Substitutions in a nanobody against a DUF982 protein

The target is a DUF982 domain-containing protein from Rhizobium grahamii.

Target sequence: MPSPSDRRCLRPLMPDEVSIAASLLKEYCEALRCDRNGEEAEAVARDIICWLQTGVPIRERLQEIIRARD

Starting nanobody, numbered sequentially rather than by an antibody scheme: QVQLQESGGGLVQAGDSLRLSCAASGRTFSLKTMGWFRQAPGKEREFVAASSWRTYYADSVKGRFTISRNNAKNTVYLQMNSLKPEDTAVYYCVALHLPVTERDLEEAHFPYWGQGTQVTVSS

Every structure and outcome here comes from comparing computed models, and none is measured.

The first mutant is R103S. The binder's Arg103, in CDR3, forms salt bridges with the target's Glu60 and Glu64, though it sits near the like-charged Arg61. The substitution likely makes a looser binder, according to the prediction. Serine only grazes the target, so the lost salt bridges probably outweigh any relief from repulsion.

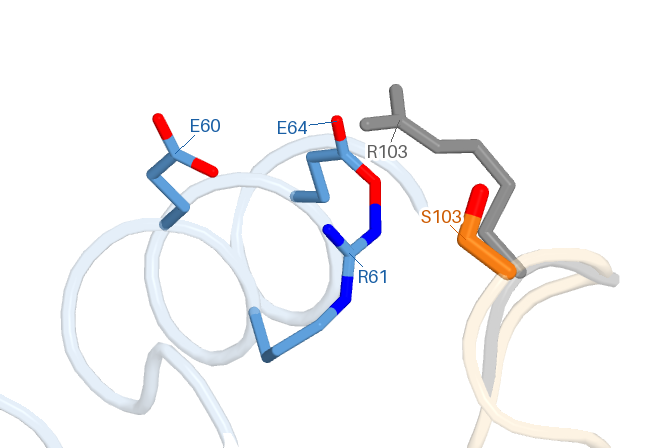
R103S beside target Glu60, Arg61 and Glu64, with the old side chain gray, the new one orange and target residues blue. Only one of the repeated predictions is pictured each time, with dashes for its possible hydrogen bonds; the text counts only contacts that most of the models share.

F29S removes a CDR1 ring that rests against the target's Glu39 and Glu40. Were the binder to take it on, the expected result would be about the same binding. Serine makes no lasting contact, which suggests that the ring adds little on this acidic patch. The starting design stays.

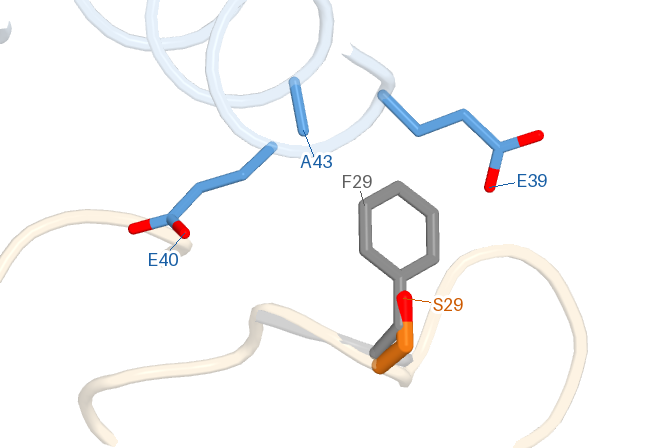
F29S near target Glu39, Glu40 and Ala43.

F29V/P99I changes the same phenylalanine along with CDR3's Pro99, which lies against the target's Tyr28 and Ile65. The pair seems unfavorable to predicted binding. Val29 still reaches target Glu39, while Ile99 trades Tyr28 for Arg69, and the binder's Trp53 loses target Leu32 and Ile65. Replacing proline may reshape the loop and disturb its neighbors, though its effect isn't isolated.

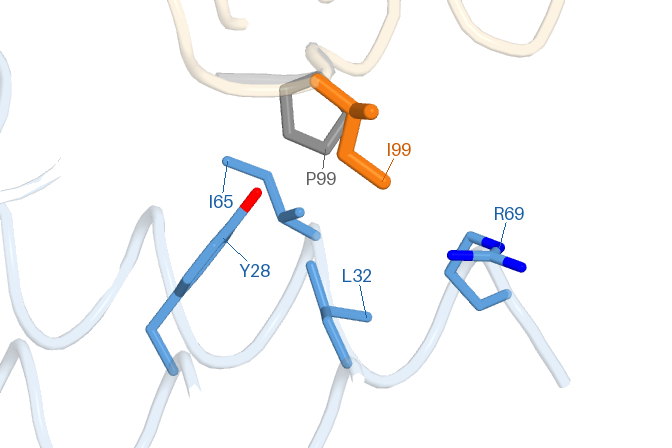
P99I among target Tyr28, Leu32, Ile65 and Arg69.

F29S/L96I/A108K combines the earlier serine with changes in CDR3, where Leu96 contacts the target's Asp47 and Trp51, and Ala108 makes a backbone hydrogen bond to its Thr54. Once these are introduced, the binder is predicted to be tighter, and this becomes the best design so far. Ile96 keeps leucine's partners, Lys108 leans on target Val56 instead of Thr54, and the binder's Tyr112 settles against Asp47. Since F29S alone changes little, the gain probably comes from one or both CDR3 substitutions.

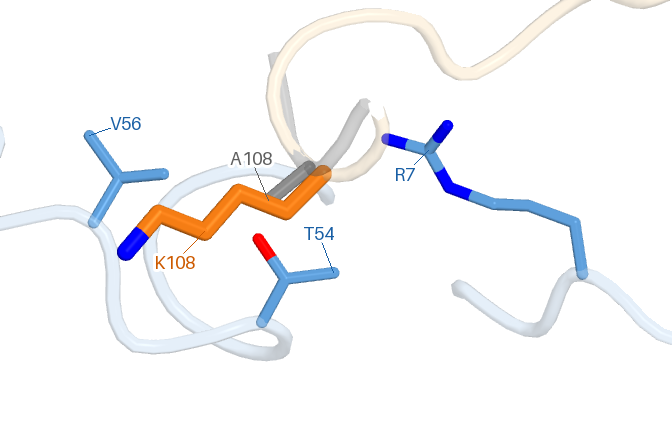
A108K near target Arg7, Thr54 and Val56.

S29K/H109F/F110W alters Ser29 and Phe110, which only brush the target's Glu39 and Arg7, and His109, which lies against its Trp51 and Val56. The modelled binder is likely looser than the best design so far. Phe109 keeps histidine's contacts and adds target Arg61, but the binder's Thr101 loses its hydrogen bond to that arginine. The new ring may be crowding this polar pairing.

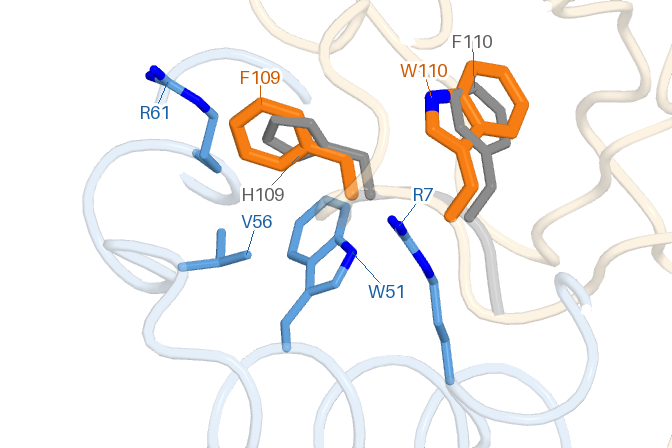
H109F and F110W with target Arg7, Trp51, Val56 and Arg61.

S29G/I96V/T101A trims the marginal Ser29, Ile96 beside the target's Asp47 and Trp51, and Thr101, which hydrogen bonds to its Arg61 and touches Ile65. Were the binder to adopt these, the result would be a large predicted loss of binding. Val96 keeps its partners, but neither Gly29 nor Ala101 holds a contact. The missing threonine hydroxyl is a plausible cause, perhaps compounded by thinner packing at 96.

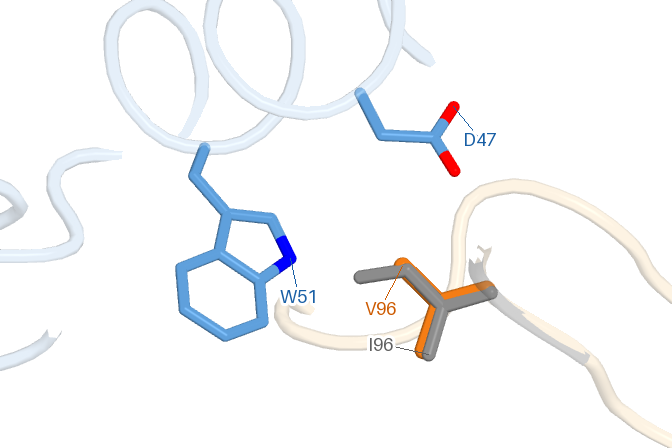
I96V against target Asp47 and Trp51.

K108Q replaces the lysine lying along the target's Val56 with a neutral amide. In the best design so far, this appears unfavorable to computed binding. Glutamine only skims target Trp51, Thr54 and Val56, so lysine's longer hydrocarbon stem, or possibly its charge, seems to matter.

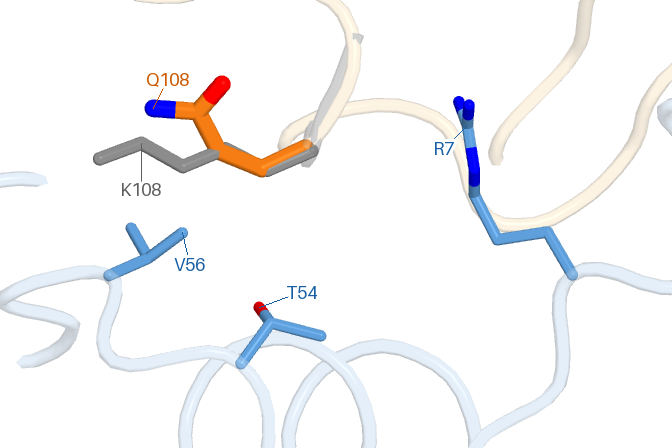
K108Q near target Arg7, Thr54 and Val56.

I96R puts a positive charge where isoleucine meets the target's Asp47 and Trp51. Once it is introduced, the binder is predicted to be far weaker. Arginine keeps Trp51 but forms no salt bridge with Asp47, and the binder's His97 loses its side-chain hydrogen bond to that aspartate. A compact hydrophobic residue probably fits better here, despite the acid next door.

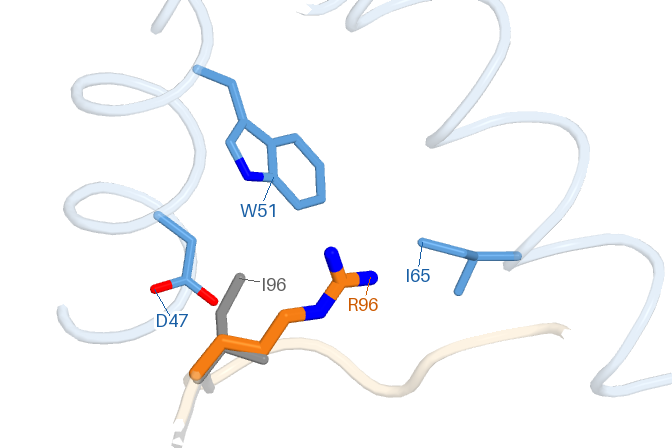
I96R with target Asp47, Trp51 and Ile65.

L98E/F110I changes Leu98, nestled against the target's Tyr28 and Trp51, and Phe110, at the fringe near its Arg7. The prediction is that this likely makes a far looser binder. The mutant can't be placed reliably on the target, so its contacts are unknown. Forcing a carboxylate into an aromatic, hydrophobic site is the likelier culprit.

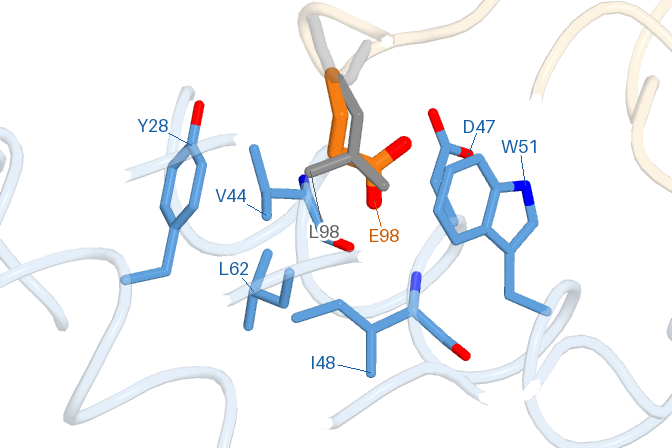
L98E, overlaid on the earlier design's pose, with target Tyr28, Val44, Asp47, Ile48, Trp51 and Leu62.

T101W enlarges the threonine that bonds to the target's Arg61 and touches Ile65. Taking it on would bring a predicted loss of binding. Tryptophan spreads over target Glu64, Ile65 and Ala68 but gives up the hydrogen bond, while the binder's Pro99 and Asp104 slip off target Tyr28 and Trp51. The added surface apparently doesn't repay those losses.

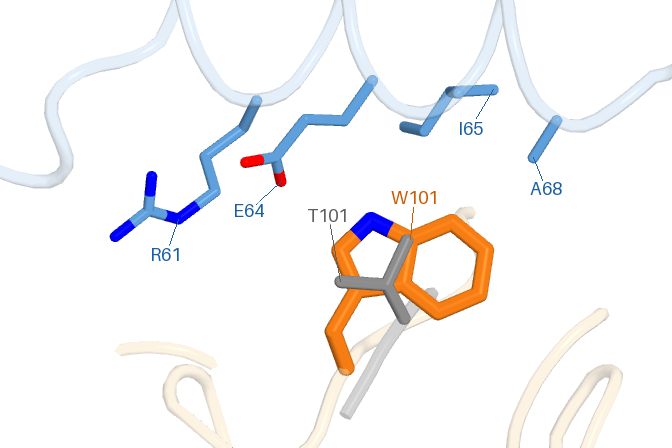
T101W beside target Arg61, Glu64, Ile65 and Ala68.

D104V/F110H changes the peripheral Phe110 together with Asp104, which touches the target's Trp51 and forms a salt bridge with its Arg61. The pair seems strongly unfavorable to predicted binding. No dependable bound arrangement emerges, leaving no contacts to inspect, but removing Arg61's charge partner is a reasonable suspect.

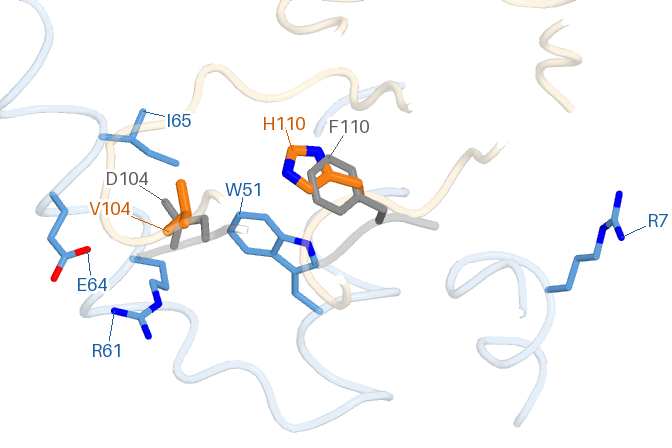
D104V and F110H with target Arg7, Trp51, Arg61, Glu64 and Ile65.

H97R/H109P replaces both CDR3 histidines. His97 touches the target's Ala43 and Val44 and hydrogen bonds to Asp47 through side chain and backbone, while His109 makes a backbone hydrogen bond to target Trp51. With these introduced, the binder is expected to become far weaker. Its position on the target is again uncertain. Arginine may be too long for the site and proline may distort the loop, but the effects can't be separated.

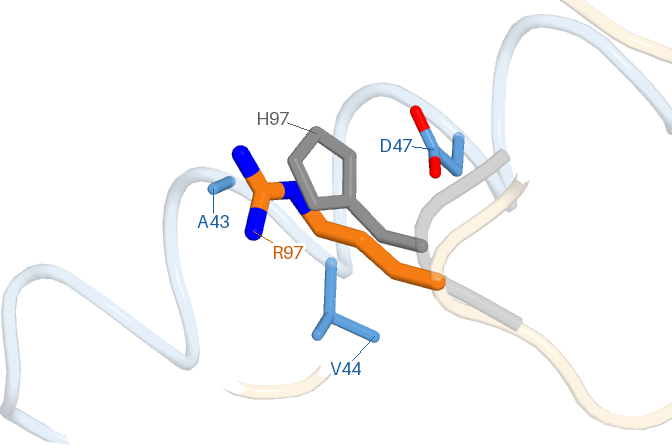
H97R near target Ala43, Val44 and Asp47.

S30R/D104N/Y112E alters Ser30, next to the target's Glu40, Asp104, paired with its Arg61, and Tyr112, hydrogen bonded to its Asp47. Together they likely loosen modelled binding. Arg30 and Glu112 gain salt bridges to target Glu40 and Arg7, but Glu112 sits near the like-charged Asp47, and Arg61 loses its bonds to binder positions 101 and 104. New ion pairs at the edge seem not to compensate for damage nearer the center.

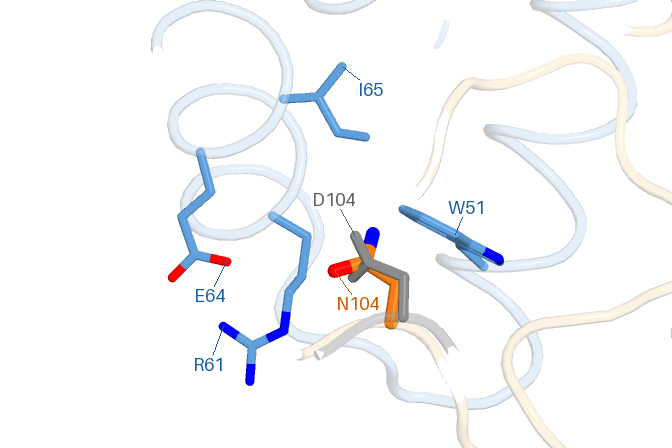
D104N with target Trp51, Arg61, Glu64 and Ile65.

R27L/S30N lies in CDR1, where Arg27 forms a salt bridge with the target's Glu42 and touches Ala43, and Ser30 meets its Glu40. Were the binder to take on both, predicted binding would improve, so they join the best design so far. Neither new residue holds a contact, but the binder's Thr28 and Ser29 now rest on target Glu39 and Glu40, and Lys108 gains a backbone hydrogen bond to target Thr54. CDR1 may be settling more comfortably, though the contacts don't fully explain the gain.

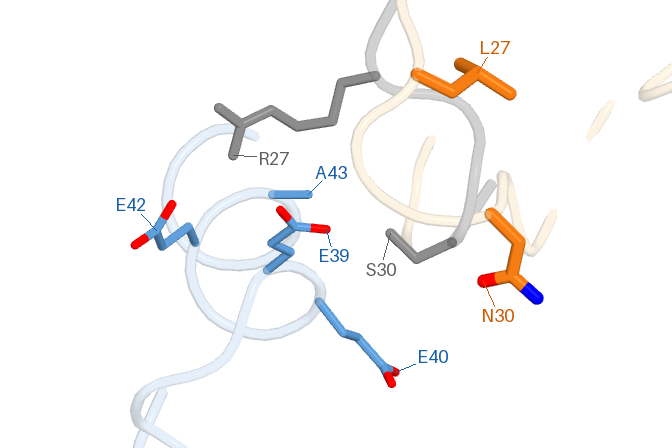
R27L and S30N near target Glu39, Glu40, Glu42 and Ala43.

T28V/V100L/R103D changes the binder's Thr28, on target Glu39, Val100, just within reach of target Ile65, and Arg103, bridging to target Glu60 and Glu64. This combination appears very unfavorable to computed binding. Leu100 finds the target's Trp51, but Val28 loses its contact and Asp103 makes no salt bridges. As R103S also suggests, position 103 probably needs a positive charge, and an acid may be repelled by the glutamates.

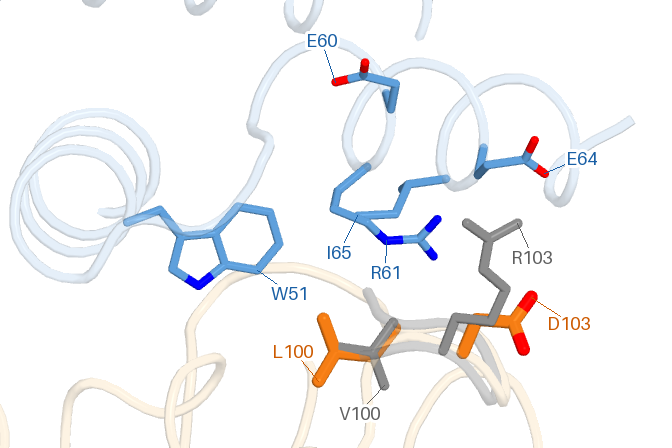
R103D and V100L with target Trp51, Glu60, Arg61, Glu64 and Ile65.

K108R exchanges the lysine that touches the target's Val56 and makes a backbone hydrogen bond to its Thr54. Once arginine is in place, the binder is predicted to be tighter, and the substitution is carried forward. Arg108 stays against Val56 and trades the Thr54 bond for one to the backbone of target Gly55, while the binder's Leu98 gains target Leu62. The guanidinium group likely supplies a well-placed hydrogen bond donor at the end of a long stem.

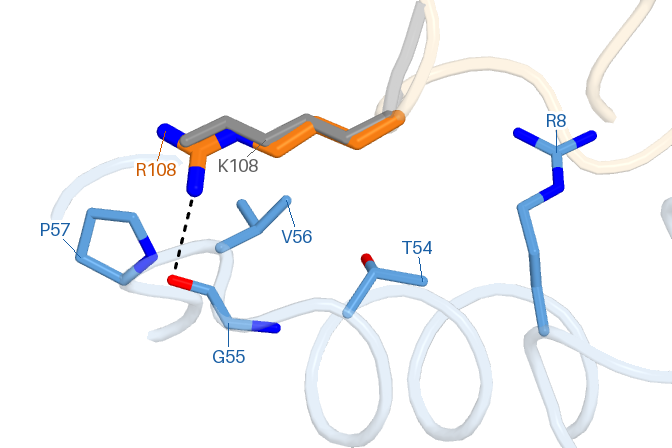
K108R with target Arg8, Thr54, Gly55, Val56 and Pro57.

K32Y replaces the CDR1 lysine that forms a salt bridge with the target's Glu40. By prediction, it likely makes the binder looser than the best design so far. Tyrosine finds no stable partner, so the lost ion pair is the simplest explanation.

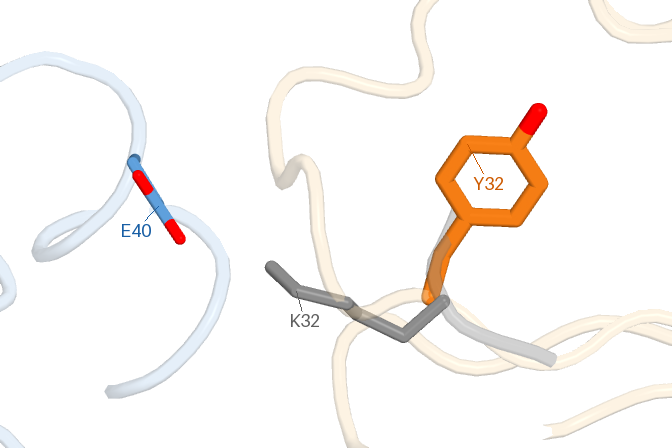
K32Y beside target Glu40.

H97A/T101Y changes His97 and Thr101, which hydrogen bond to the target's Asp47 and Arg61, respectively. Adopting both would cause a large expected loss of binding. The models settle on no trustworthy complex, perhaps because polar anchors on different target helices are removed at once.

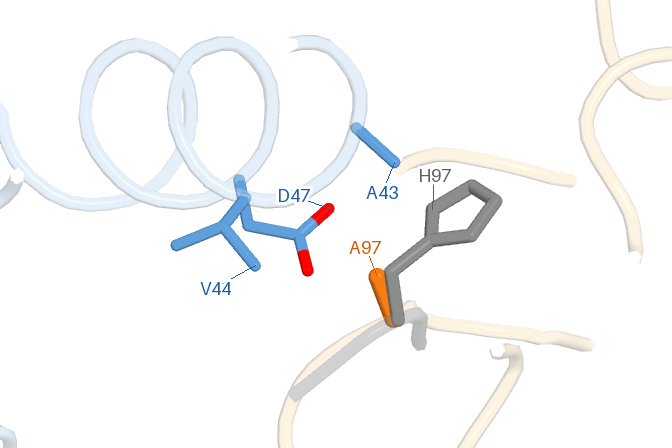
H97A near target Ala43, Val44 and Asp47.

H97Y changes only the histidine that sits against the target's Ala43 and Asp47. It seems unfavorable to predicted binding. Tyrosine preserves that packing and the backbone hydrogen bond, but loses the side-chain bond to Asp47, and the binder's Leu98 leaves target Leu62. Histidine's value probably lies in where its ring places a hydrogen bond donor.

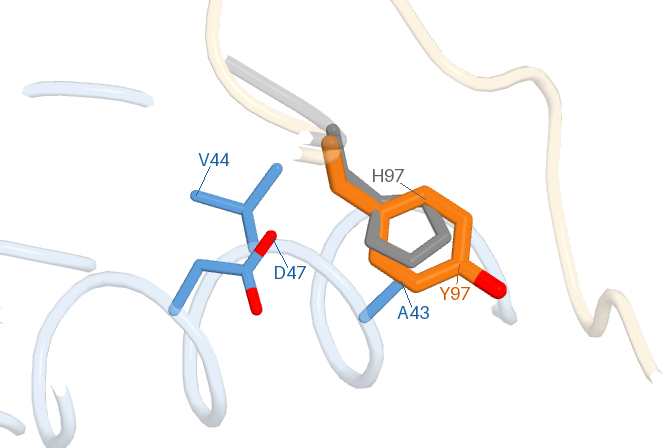
H97Y near target Ala43, Val44 and Asp47.

The best design overall carries R27L/F29S/S30N/L96I/A108R. It is predicted to bind far better than the starting nanobody, with a confidently modelled interface.

Final sequence: QVQLQESGGGLVQAGDSLRLSCAASGLTSNLKTMGWFRQAPGKEREFVAASSWRTYYADSVKGRFTISRNNAKNTVYLQMNSLKPEDTAVYYCVAIHLPVTERDLEERHFPYWGQGTQVTVSS

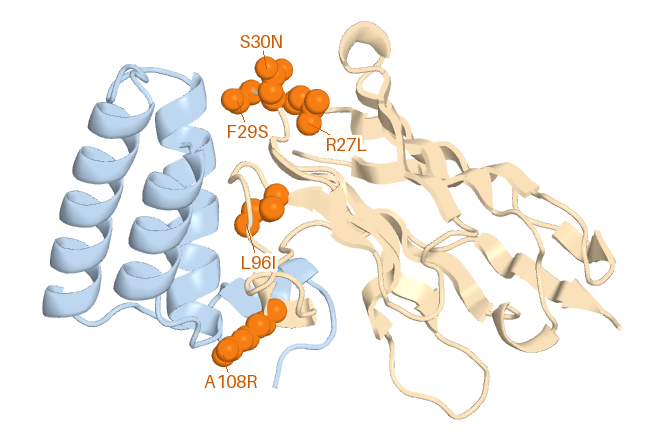
The final complex, with the target pale blue, the binder pale orange and side chains that differ from the start as orange spheres.

The predictions favor a binder whose CDR3 covers the hydrophobic surface around the target's Tyr28, Trp51 and Ile65. That means a compact aliphatic residue such as isoleucine at binder position 96, leucine at 98 and probably proline at 99, with Trp53 from CDR2 and His109 alongside. Around this core they favor specific polar pairs: the binder's His97 and Tyr112 with target Asp47, Thr101 and Asp104 with target Arg61, Arg103 with target Glu64, and Lys32 with target Glu40. At binder position 108, a long basic side chain suits the loop holding the target's Gly55 and Val56, with arginine the best tried. Single substitutions support the choices at 32, 96, 97, 101, 103 and 108, while the rest lean on combined mutants or contacts alone.

Binder positions 27, 29 and 30 look more forgiving, and even the salt bridge from 27 can go. What the predictions discourage is putting charge at 96 or 98, putting larger rings at 97 or 101, removing the positive charge at 32, 103 or 108, and giving up the bonds to the target's Asp47 and Arg61 for new contacts at the rim.